The target was a BrnT family toxin from Polynucleobacter tropicus. Its site combined a patch of strands and loops, rich in hydrophobic side chains, with a polar helix and tail at the C-terminus. The starting binder was a helical miniprotein of 90 residues. All structures and binding outcomes here came from computation, not experiment.

Target sequence: MDFEWDLAKSNACRNSRNFDFAYVIAIFVDPTLLVEHDQRWDYGEERFRALGIVEGKVYVVVFTRRDKAIRIISARRANGMEVKRYEKNSSSQR

Starting binder: NLKFLAERLERELRREFKSARAIKHVIGAAEKSGSPEEFLRSLKERYENIGQALRYLSDVFSPSTKEMRESFRRVYKAAVEFVERELRAQ

Predicted structure:
Amino acid sequence: MDFEWDLAKSNACRNSRNFDFAYVIAIFVDPTLLVEHDQRWDYGEERFRALGIVEGKVYVVVFTRRDKAIRIISARRANGMEVKRYEKNSSSQR
Amino acid sequence: NLKFLAERLERELRREFKSARAIKHVIGAAEKSGSPEEFLRSLKERYENIGQALRYLSDVFSPSTKEMRESFRRVYKAAVEFVERELRAQ
């Protein structure tokens, strides 16, 4: 899998949320990753929302597809409702 | 009884599939279910979610990631079919 992103956005995420995009892309090897199409069409391209786990923590990642790469647009920790949605799809001990 | 159903399902899946990780994931859905009907709903939802990730990302997944997800999808499909048959036989 090839990834790309705006470095300034990744740095802003690191500064405000204590993780960067290079860390959070590990969700894409999570076999129980939840992926949904973002129905809002703000940029003339399809956007997707991924809900996945890294080191016991659940993240929300917004991305688009560029050729054979995944372009990360934004990332944050999942809130309590999103964690429950992910855990419903997960078999790990919580 | 849900526990008995899950035990029979696990034996059936281990006979057909080598993916211990996928089988464990399927059986784990029973731990979060209060009834066989809830278990079936959970299996169907997870099966659909795995399929959706593949539909959106199969062309960007590495071959090994794609193969791992396809293995999960096949095990979940077999699990749904098994549990549907068991519930209809009642």

Each mutant was made from the best binder so far, called the reference, and its substitutions were kept only if it outranked that reference.

Modeling suggested that, upon E45→I, L57→Y and F72→D, the binder lost much of its affinity. The mutant could not be placed reliably on the target. E45 had formed a salt bridge with target K88, L57 had rested against target F28 and F63, and F72 had covered target P31. Removing a charge pair, crowding a hydrophobic patch and putting an acid beside proline could each have contributed.

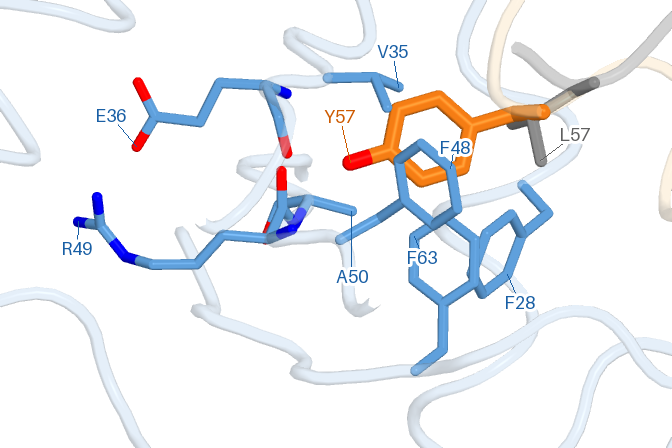
L57→Y near target F28, F48 and F63, overlaid on the reference pose, with the old side chain gray, the new one orange and target residues blue. Only one of the repeated predictions is pictured each time, with dashes for its possible hydrogen bonds; only those that persist from model to model count as bonds in the text.

Our model estimated that H25→A with R46→K greatly diminished binding, leaving no dependable pose. Both original residues, on the binder's second and third helices, had hydrogen-bonded to target S91, and R46 also to the backbone of K88 and S90. Lysine kept the charge but probably could not reproduce arginine's branched set of donors, while alanine removed the histidine ring.

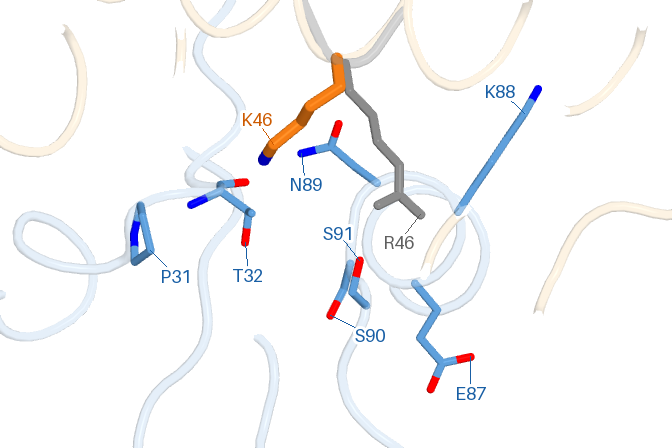
R46→K overlaid on the reference pose, beside target K88, N89, S90 and S91.

R55→Y, Y56→V and S62→F together were predicted to favor binding, and this mutant became the reference. At the end of the third helix, V56 kept tyrosine's contacts with target V35 and F48 and exchanged E36 and H37 for F63. In the following loop, F62 lay against target M1, which serine had only grazed, while Y55 just reached target R65. A better hydrophobic fit may have outweighed the loss of binder Q52's hydrogen bond to the target V35 backbone.

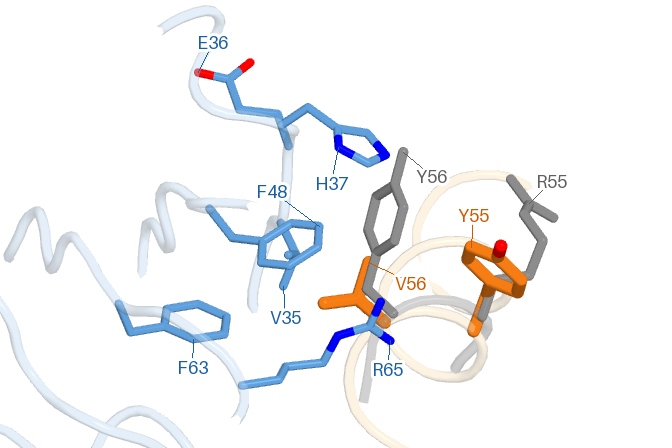
Y56→V and R55→Y with target V35, F48, F63 and R65.

Modeling suggested that the binder lost affinity upon E45→D and F61→Y. Aspartate, one methylene shorter than glutamate, no longer bridged to target K88, and the loop's ring at position 61 shifted from target M1 to D2. Keeping the negative charge was apparently not enough without the reach.

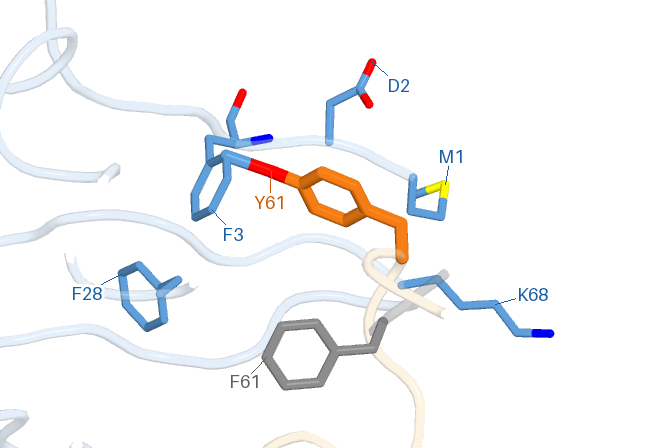
F61→Y beside target M1, D2 and F3.

Our model estimated that H25→A with N49→Q sharply weakened binding. No reliable complex emerged. H25 had touched target T32 and hydrogen-bonded to S91, while N49, in the third helix, had lain against target L34 and hydrogen-bonded to N89. Glutamine's extra length may have misplaced the amide, though the loss of histidine could equally have been responsible.

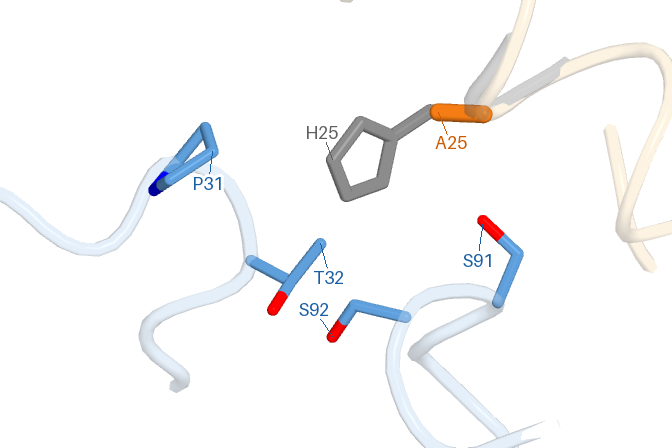
H25→A overlaid on the reference pose, near target T32, S91 and S92.

In the predictions, K32→G, R46→H and T65→F were strongly unfavorable, and the binding pose became uncertain. K32 had donated hydrogen bonds to the backbone of target E87 and S90, and R46 to that of K88. Neither replacement had the length or steady positive charge suited to those carbonyls. Phenylalanine also added bulk on the fourth helix, where T65 had only brushed target F28.

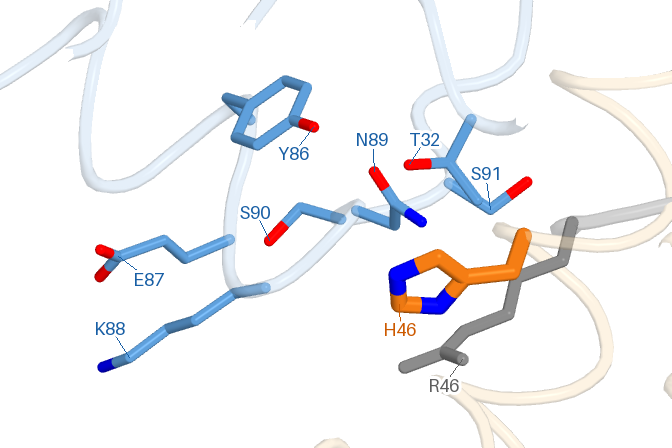
R46→H beside target E87, K88, N89 and S90.

Modeling suggested a large loss of affinity upon E45→G, A53→F and L57→N, with no trustworthy placement of the binder. Glycine could not pair with target K88, and asparagine brought a polar amide to the rings of target F28 and F63. A53 had sat at the edge of contact with target L33 and V35, perhaps with too little room for a ring.

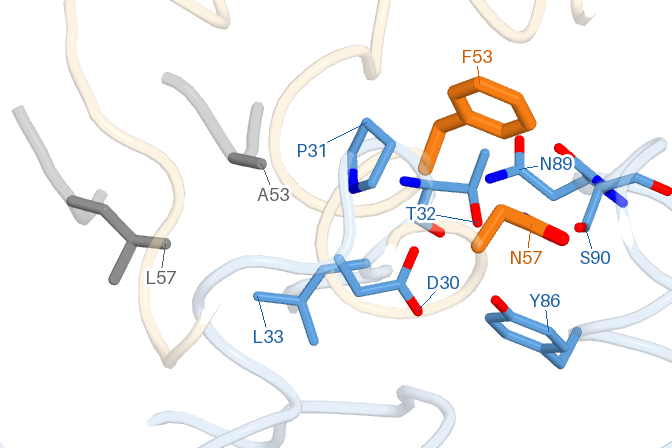
L57→N and A53→F overlaid on the reference pose, with target P31, T32, L33 and N89.

Our model estimated that N49→Y with Q52→E severely diminished binding. The complex was again poorly defined. Tyrosine replaced the compact amide that had fitted against target L34 and N89, while glutamate placed a negative charge near target E36, which Q52 had lightly touched. Crowding and repulsion were both plausible causes.

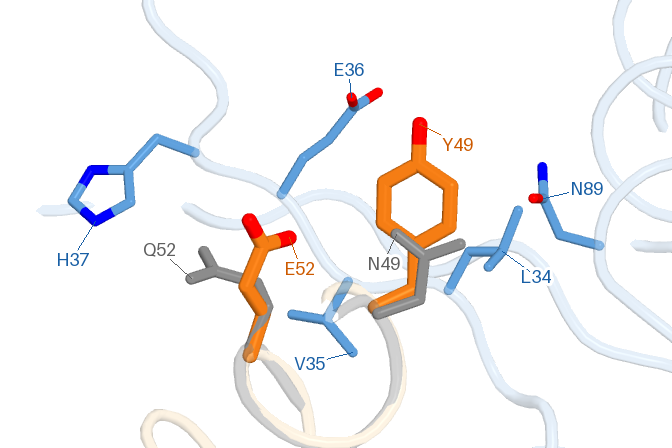
N49→Y and Q52→E with target L34, V35, E36, H37 and N89.

Placed in the reference, H25→A and F62→S were predicted to be very unfavorable and gave no convincing pose. They removed the rings that had met target T32 and M1, along with histidine's hydrogen bond to target S91. Serine at 62 had been tolerated in the starting binder, which cast suspicion on the alanine, although H25→A was never tried alone.

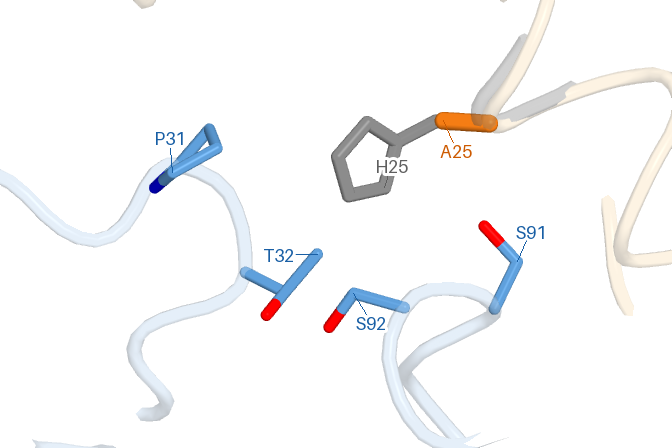
H25→A overlaid on the reference pose, beside target P31, T32 and S91.

Modeling suggested that, upon H25→Y and F72→M, the binder gained substantial affinity, and this mutant became the reference. Y25 gave up the hydrogen bond to target S91 but lay against T32, S90 and S92, whereas M72 only skimmed target P31, which phenylalanine had covered. Target Q93 now met binder I27 and E31 and formed a backbone-to-backbone hydrogen bond with binder K24. Fuller engagement of the tail seemed to outweigh losses elsewhere, including binder R21's contact with target P31 and K32's bond to target E87. The two substitutions' shares could not be separated.

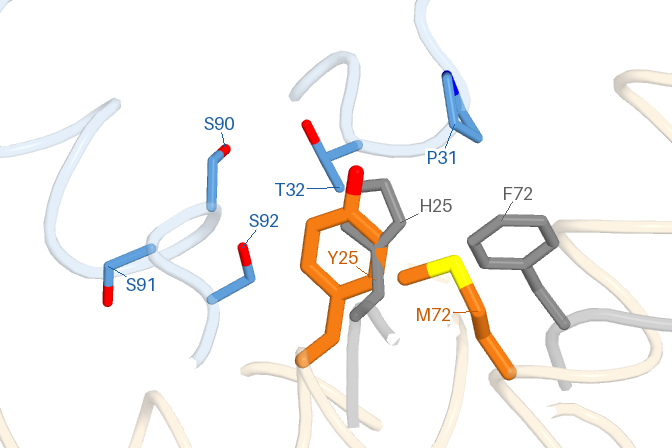
H25→Y and F72→M with target P31, T32, S90, S91 and S92.

Our model estimated that G28→S, E45→R and M68→L greatly reduced binding. Arginine put a like charge beside target K88, ending the salt bridge, while L68 preserved methionine's contact with target P31. S28 pressed against target S91, where glycine had left the tail room, and binder K24 lost its hold on target Q93. Even a small side chain may have displaced the tail.

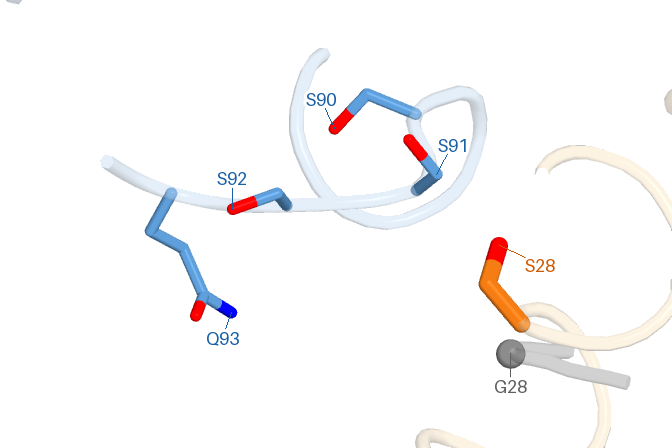
G28→S beside target S90, S91, S92 and Q93.

V60→I, F62→M and R69→V appeared, by prediction, highly unfavorable to binding. I60 made firmer contact with target I70, but M62 merely brushed target V29, where phenylalanine had by then settled against F3, F28 and V29. On the fourth helix, V69 still touched target P31 but could not replace arginine's hydrogen bonds to the backbone of F28, D30 and P31. These losses, with a looser hold on target Q93, probably outweighed the gain.

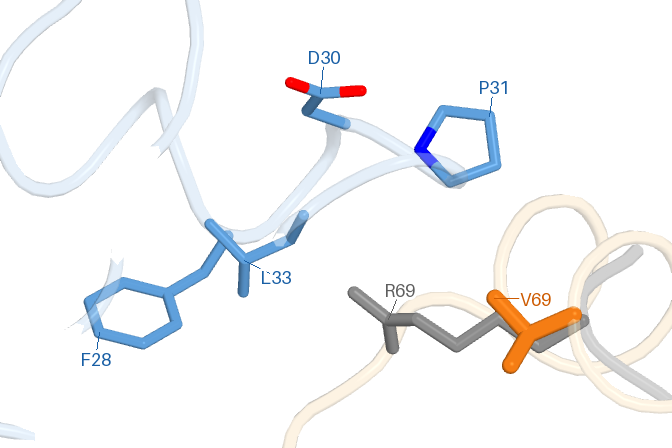
R69→V with target F28, D30, P31 and L33.

Modeling suggested that affinity fell steeply upon Y25→F and F62→Y, and the binder found no reliable pose. One hydroxyl was removed beside target T32, S90 and S92, and another was added beside target F3, F28 and V29. Each ring was plausibly now less suited to the polarity of its surroundings.

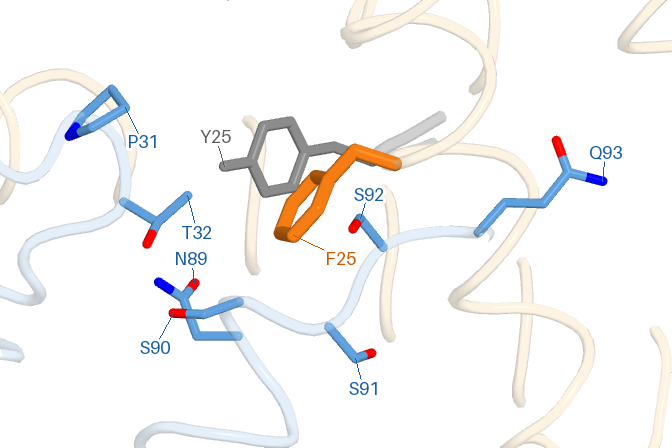
Y25→F overlaid on the reference pose, near target T32, S90, S92 and Q93.

Our model estimated that Y25→F with N49→Q markedly diminished binding, again without a credible complex. Glutamine lengthened the side chain that had hydrogen-bonded to target N89. Y25 had shown no hydrogen bond to the target, so its contacts did not explain a need for the hydroxyl, and neither substitution was isolated.

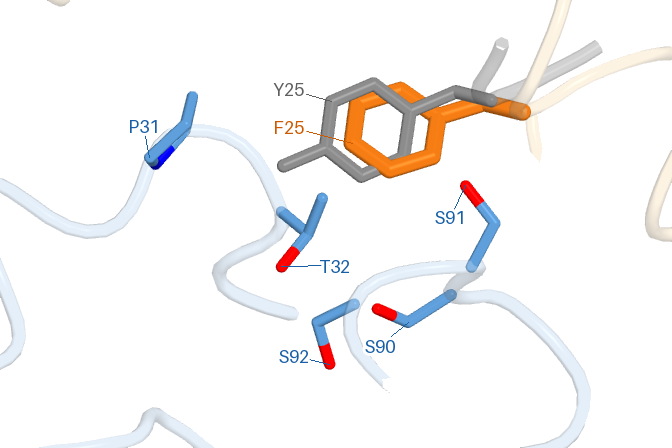
Y25→F with target P31, T32, S90, S91 and S92.

The computed effect of E10→M with T65→Y was strongly unfavorable, and the pose was unresolved. E10, on the first helix, had made only glancing contact with target Q93. T65 had nestled against target V29 and P31 and hydrogen-bonded to the V29 backbone. Like phenylalanine earlier, tyrosine was perhaps too large here.

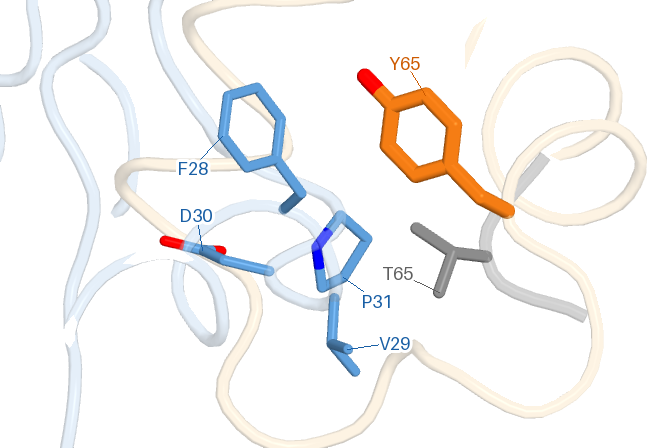
T65→Y overlaid on the reference pose, beside target F28, V29, D30 and P31.

Modeling suggested that the binder lost much of its affinity upon G28→S, S42→I and R46→L. Its position on the target could not be established. Leucine had no donors to replace R46's bonds to the backbone of target K88, N89 and S91, and serine again added bulk beside the tail. S42 had made no lasting target contact.

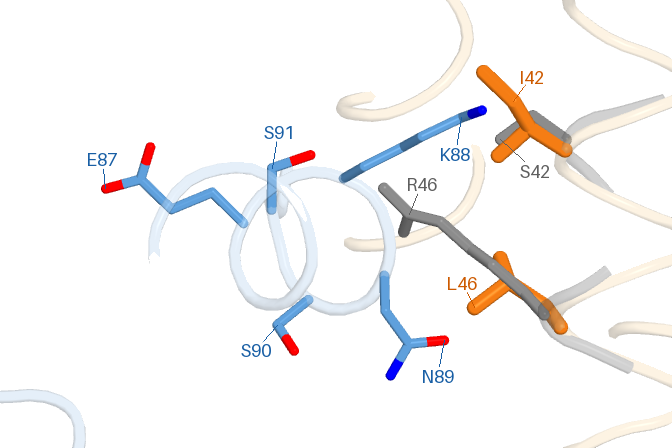
R46→L and S42→I overlaid on the reference pose, near target K88, N89, S90 and S91.

The best binder overall carried H25→Y, R55→Y, Y56→V, S62→F and F72→M. It had a confidently modeled interface and was predicted to bind far better than the starting design.

Final binder: NLKFLAERLERELRREFKSARAIKYVIGAAEKSGSPEEFLRSLKERYENIGQALYVLSDVFFPSTKEMRESMRRVYKAAVEFVERELRAQ

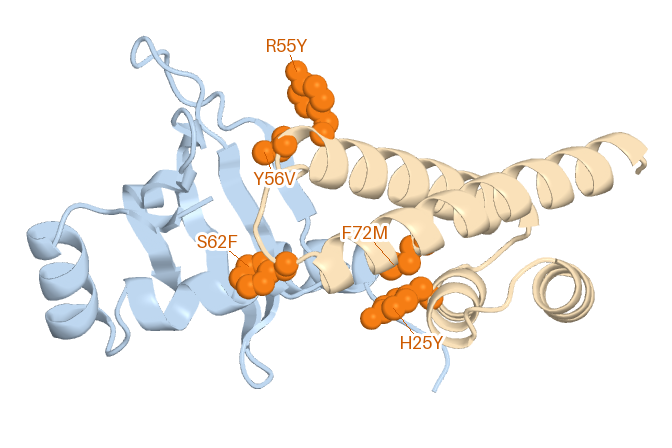
The final complex, with the target pale blue, the binder pale orange and the side chains that differ from the start as orange spheres.

The predictions favored a binder that matched each part of the site, although substitutions were always made in groups and single-position preferences remained inferences. The hydrophobic patch around target F28, V35, F48 and F63 suited V56, L57 and F62, with binder F61 against target M1. The target's V29–P31 stretch suited a small hydroxyl-bearing residue at 65 and arginine at 69 to bond with its backbone.

At the target's C-terminal end, the preferred binder residues were glutamate at 45 to reach K88, arginine at 46 for the backbone carbonyls and asparagine at 49 for N89. Tyrosine at 25 and glycine at 28 accommodated the tail, whose Q93 bonded to the backbone of binder K24. The predictions disfavored mutants that replaced binder residues 45, 46 or 49, even conservatively, that put alanine or phenylalanine at 25, or that added polarity at 57 or 62 or bulk at 28, 53 or 65.